Side-chain substitutions in a minibinder against a YbjN domain protein

The starting design is a helical minibinder of 94 residues that lays its first two helices against a YbjN domain-containing protein from Roseofilum. Every structure and every verdict on binding here comes from computation, not experiment.

Target sequence: MRQFEEWTEEENERSLESVVREFFHEDDWEFIQLKPGLLQLAFQGDNGRWRCYARIHEADKQFIFYSICPVAVEEEYRGLMAEFLTKANYGMILGNFELDFTDGEIRYKTSIDVENDRLSLALVRALVYANVTIVDRYLPGIVSVLEGSPVSDAIERVE

Starting binder sequence: MKLSQEEVADVAEVLLAMAKMMVEAGDYNRKALGNILRIVIKIFENMEGKSELDKRTLERLKELEKEAKTSDNMKEVYEKTIKLLEDWLEAISQ

Predicted structure:
Amino acid sequence: MRQFEEWTEEENERSLESVVREFFHEDDWEFIQLKPGLLQLAFQGDNGRWRCYARIHEADKQFIFYSICPVAVEEEYRGLMAEFLTKANYGMILGNFELDFTDGEIRYKTSIDVENDRLSLALVRALVYANVTIVDRYLPGIVSVLEGSPVSDAIERVE
Amino acid sequence: MKLSQEEVADVAEVLLAMAKMMVEAGDYNRKALGNILRIVIKIFENMEGKSELDKRTLERLKELEKEAKTSDNMKEVYEKTIKLLEDWLEAISQ
Repeated sequence: MRQFEEWTEEENERSLESVVREFFHEDDWEFIQLKPGLLQLAFQGDNGRWRCYARIHEADKQFIFYSICPVAVEEEYRGLMAEFLTKANYGMILGNFELDFTDGEIRYKTSIDVENDRLSLALVRALVYANVTIVDRYLPGIVSVLEGSPVSDAIERVE
Repeated sequence: MKLSQEEVADVAEVLLAMAKMMVEAGDYNRKALGNILRIVIKIFENMEGKSELDKRTLERLKELEKEAKTSDNMKEVYEKTIKLLEDWLEAISQ
């Protein structure tokens, strides 16, 4: 009977989106599908609440998770914030902060390309929870920089 | 977030593999281990129905996070973290 053994083959042939949706359902994340391959969520951390996006590119076998920092960086502070985020990024194993200099948006990106393999629930779970945990950890530092604290003090506060 | 022991183990295995890759490279970066520990601690804290072993493991993880901030021997902190997670994963698989 190939149907039970085919769980392995059928799971290997599952769309990335179906695995990602299964993760969000199993871990009780509420989400809205904005379009094929794009889910919108929110996360409540200890230090804030922010919008998240799960982006799935089926053809390229990519999964990307974004946390969007709930505060935008005013132009005056973008240089200092870039210094803070660059220091925070150095040594990160899963993902990185990004700052858009045109509008001051900060986001944290975790991603994976599984070209010759499959996306497991374990990988999705790790990428998502690493993402939101790191953002939650660094949010107080981001706020400190916006309040005028020296970058070194802001780093010491969260590291 | 509310996680079963199995779900916590899934994430812990990924993070353990990353810590091992750092040791293999001889890279004992303080910040990298601190971030690994923060993530592992957070998922443990959100584990439902913690056994006594889970609780003791969480307490040891918190001690290692404090040690990681100031230790003059980060290789030792990496090795302790790896062993703790390996021992926990082995114990819960029985």

The binder's first helix runs along target A122, R125 and A126 toward a target loop bearing I93 and L94. Its second helix meets that loop too, and crosses target A130, T133, I134 and R137. Each design below alters the parent, meaning the best binder so far. Target residues are labelled as such, and all others are the binder's.

The first design makes the substitution V14F in the first helix, where valine rests against target A126. The change is predicted to be harmless, and the parent stays. Phenylalanine reaches target L94 and L123 as well as A126, but N35 loses its hydrogen bond to target R137, so gain and loss may cancel.

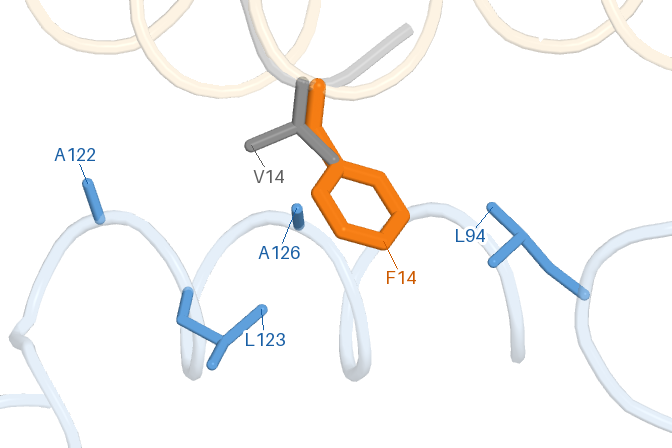
V14F beside target L94, A122, L123 and A126, with the old side chain gray, the new one orange and target residues blue. Only one of the repeated predictions is pictured each time, with dashes for its possible hydrogen bonds; some don't hold up in repeat predictions, and the text doesn't count them.

The next design combines V11F and K42Q. V11 lies against target R125 and A126, while K42, in the second helix, touches target T133 and forms a salt bridge with target D46. Computed binding goes down sharply. The model cannot place this binder reliably, so there are no new contacts to interpret. Crowding by the ring, loss of the charge pair, or both could be responsible.

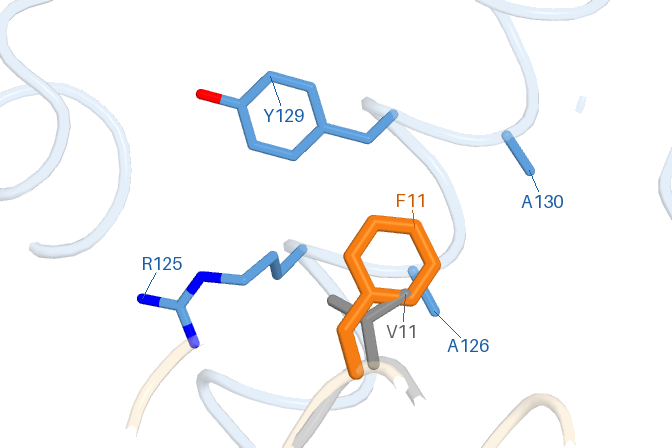
V11F with target R125, A126, Y129 and A130.

N29Y alters a loop asparagine that only grazes target Y90 and G91. This design is less likely to bind, by the model, and is set aside. Tyrosine makes fuller contact with target Y90, which does not explain the decline.

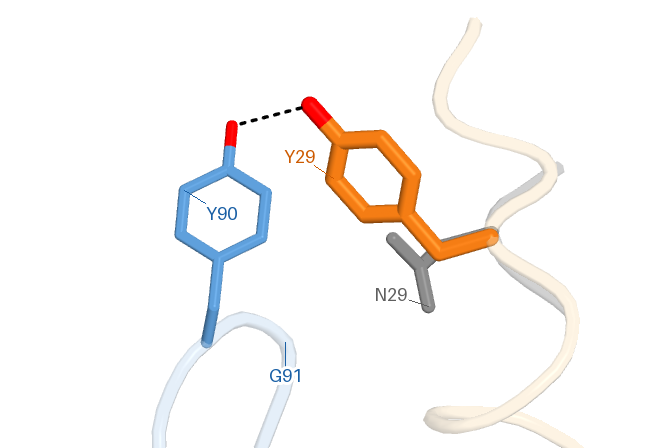
N29Y with target Y90 and G91.

L15M and I43V come together, one in each interface helix. L15 makes only glancing contact with target L94, as does I43 with target Y129. The pair is predicted to be helpful, and this design becomes the parent. M15 now settles against target L94 and V43 against target Y129, although A32 leaves target I93. The nonpolar surfaces probably fit better, but neither substitution can be credited alone.

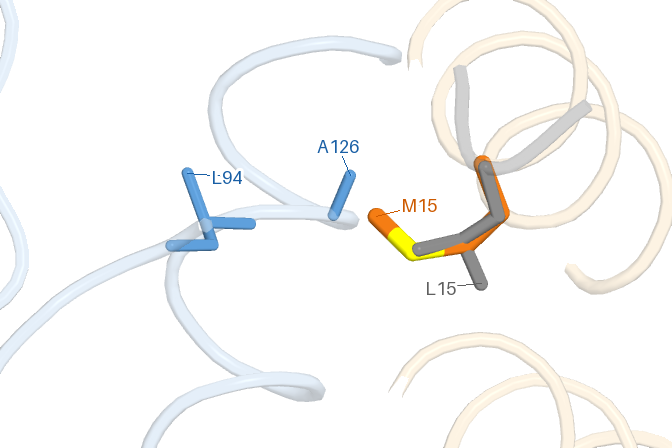
L15M with target L94 and A126.

I39M replaces a second-helix isoleucine seated among target A130, T133 and I134. It is computed to be strongly unfavorable. Methionine trades target I134 for target Y129, while V43 loses its own contact with that tyrosine and R38 parts from target T133. A compact, branched side chain seems to suit this spot better than a long, flexible one.

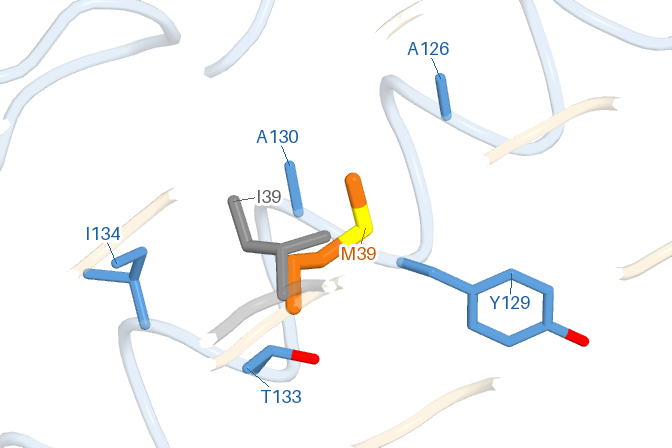
I39M with target A126, Y129, A130, T133 and I134.

In the first helix, D10L replaces an aspartate that touches target A122 and forms a salt bridge with target R125. The substitution is predicted to be very damaging. Leucine still meets target A122 but cannot pair with the arginine, and M1 loses contact with target F43. The missing negative charge is the likely cause.

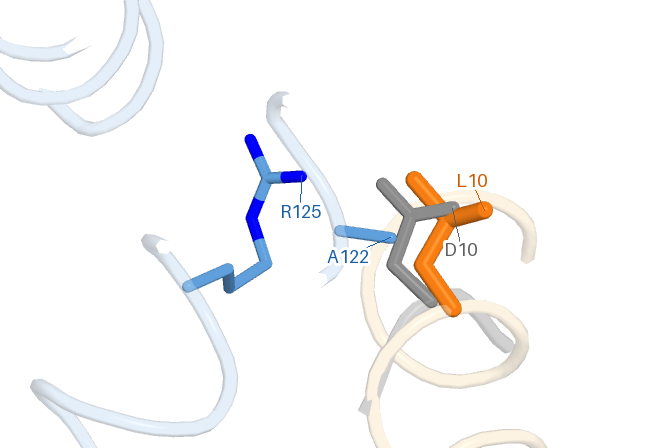
D10L with target A122 and R125.

E6K reverses the charge of a first-helix residue with no steady target partner. Computed binding is essentially unchanged, and the parent keeps E6. Lysine comes near the positive target R125, but it may have enough freedom to limit the repulsion.

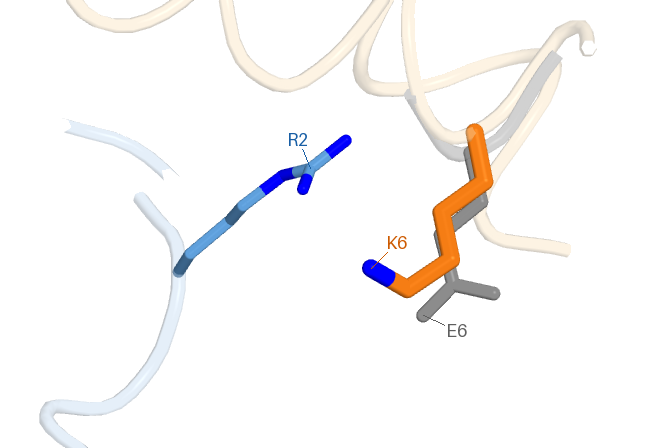
E6K with target R2.

R38Y changes a second-helix arginine that lies against target T133 and R137. It is predicted to be advantageous and is carried forward. Tyrosine keeps both partners, plausibly offering them a broad ring without setting one positive charge beside another. Nearby contacts also shift: among them, N29 gains a hydrogen bond to target Y90, while N35 loses touch with target I134.

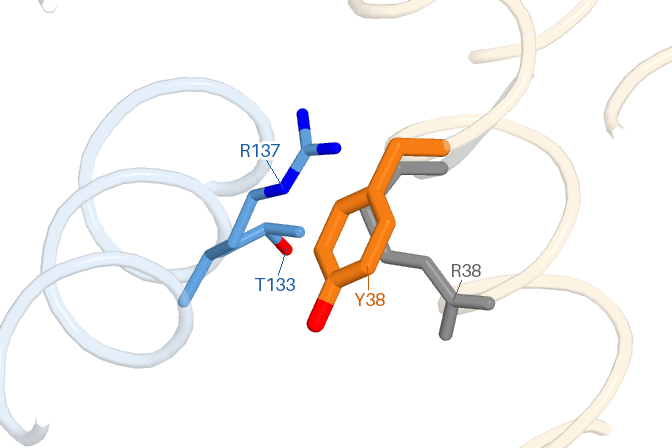
R38Y with target T133 and R137.

D10V returns to the aspartate beside target A122 and R125. By the model, this design is far less likely to bind than the parent. Valine touches both residues but forms no salt bridge, and the bond from N29 to target Y90 disappears. Two nonpolar replacements now suggest that contact alone cannot stand in for the charge pair.

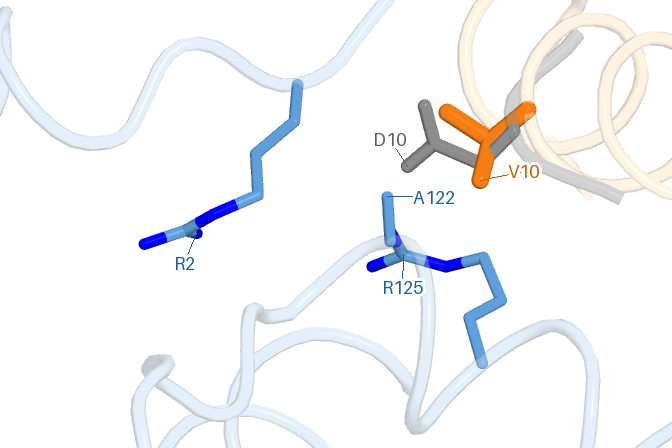
D10V with target R2, A122 and R125.

S93M lies in the fourth helix, where serine has no lasting contact with the target. The substitution is predicted to be tolerated, without gain, and is not kept. Methionine finds no steady partner either, as expected outside the interface.

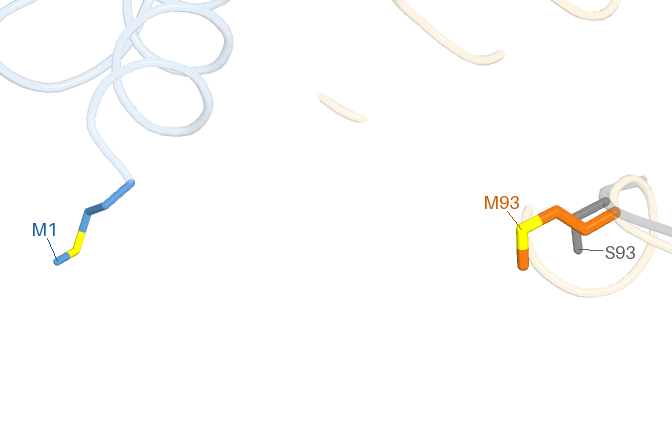
S93M with target M1.

Another design pairs K31I with S93L. K31, in the second helix, hydrogen bonds to the backbone of target K87, A88 and Y90 and forms a salt bridge with target E159, whereas S93 has no regular partner. Computed binding goes down, so the parent stands. I31 touches target G91 and E159 but makes none of those polar bonds, and L93 remains unengaged. Loss of the lysine's amino group is the likelier explanation, though K31I is not tested alone.

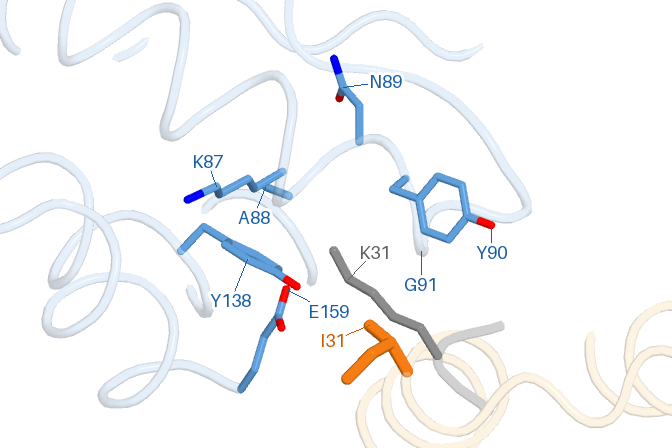
K31I with target K87, A88, Y90, G91 and E159.

S93D puts a negative charge in place of the same unpartnered serine. The effect is computed to be neutral, and serine stays. Aspartate also makes no steady target contact, suggesting that the chemistry here matters little.

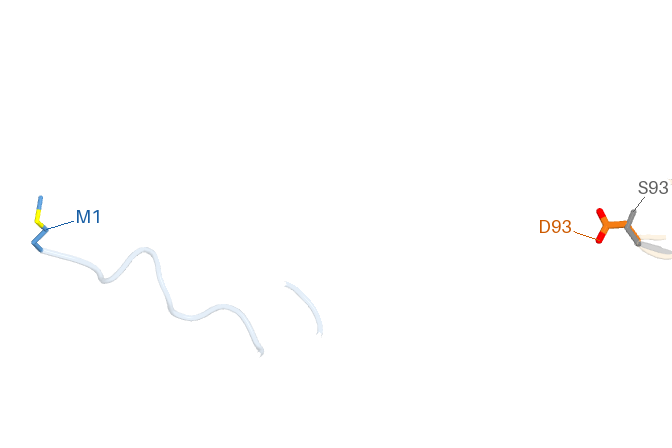
S93D with target M1.

E7S shortens a first-helix glutamate that leans on target R125 and sits close to the negative target D27. This design is more likely to bind, by the model, and becomes the parent. Serine hydrogen bonds to both residues, probably replacing a repulsion with an attraction. In addition, E6 gains a salt bridge with target R125, V14 meets target A122, and V43 again contacts target Y129.

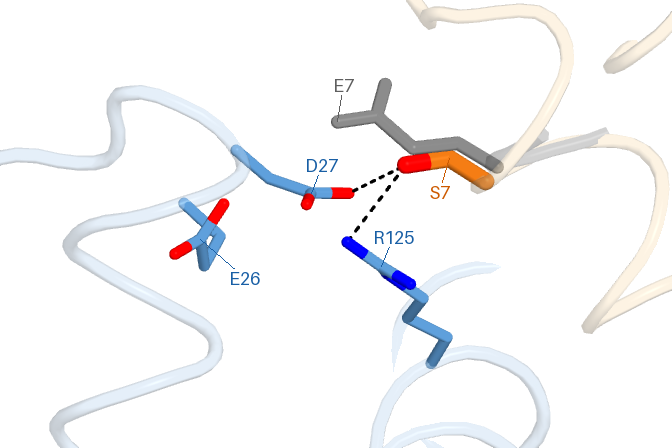
E7S with target E26, D27 and R125.

M15W and Y38Q are made together. M15 rests on target L94, and Y38 on target T133 and R137. The combination is predicted to be very harmful and is dropped. Tryptophan spreads across target I93, L94 and A130, while glutamine retains only target R137. M18 loses target I93, and the E6 salt bridge breaks. The bulky indole may displace its neighbors, or the tyrosine ring may be missed; this design cannot separate the two.

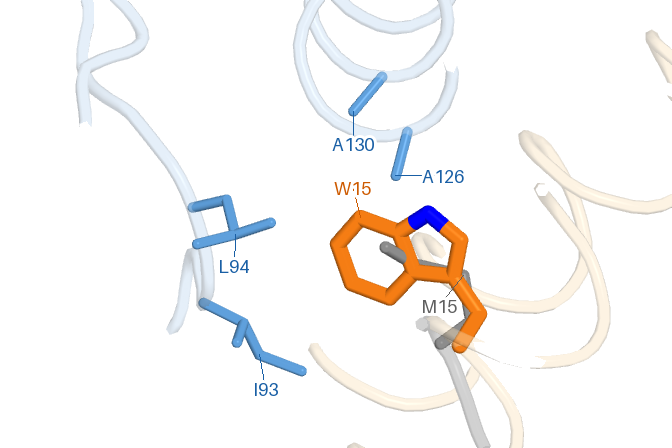
M15W with target I93, L94, A126 and A130.

M18R introduces a charge where a first-helix methionine covers target I93 and L94. Computed binding holds about level, leaving the parent in place. Arginine touches only target I93, so the contact with target L94 appears dispensable from this position.

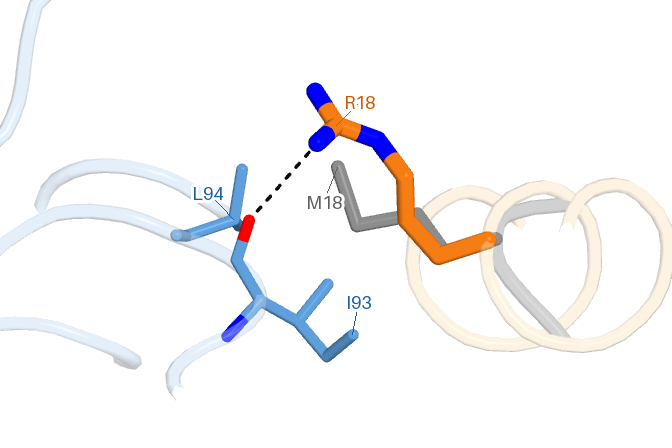
M18R with target I93 and L94.

M18S and I36V shrink that same methionine and a second-helix isoleucine that also meets target I93. The pair is predicted to be tolerated but brings no advantage, and is not adopted. Serine still reaches target I93, while valine only brushes it. This part of the interface apparently accepts smaller side chains.

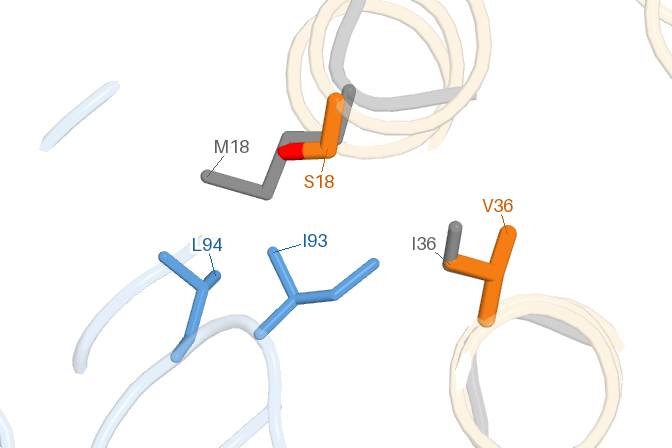
M18S and I36V with target I93 and L94.

The best design overall carries E7S, L15M, R38Y and I43V. Its interface is modelled with confidence, and it is predicted to be far more likely to bind than the starting design.

Final binder sequence: MKLSQESVADVAEVMLAMAKMMVEAGDYNRKALGNILYIVIKVFENMEGKSELDKRTLERLKELEKEAKTSDNMKEVYEKTIKLLEDWLEAISQ

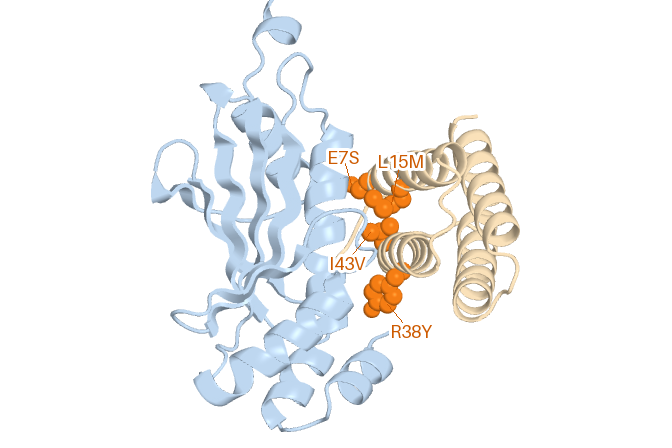
The whole final complex, with the target pale blue, the binder pale orange and the side chains that differ from the start as orange spheres.

Against this target, the predictions favor a closely fitted nonpolar center bordered by matched polar groups. In the center they favor isoleucine at binder position 39 against target A130 and I134, and methionine at 15 together with valine at 43, against target L94 and Y129 respectively. Around it they favor aspartate at 10 to pair with target R125, a small neutral hydrogen-bonding residue at 7 beside target D27, and tyrosine at 38 against target T133 and R137. Designs with paired substitutions give less direct support for keeping valine at 11, lysine at 31 for the target backbone and target E159, and lysine at 42 for target D46.

The predictions argue against nonpolar residues at binder position 10, methionine at 39, tyrosine at 29, and like charges facing target D27 from 7 or target R137 from 38. Large aromatic side chains at 11 and 15 are suspect as well. Positions 6, 14, 18, 36 and 93 accept the substitutions tried without computed gain, so the first place to look for improvement is the fit and charge of the side chains that carry the interface.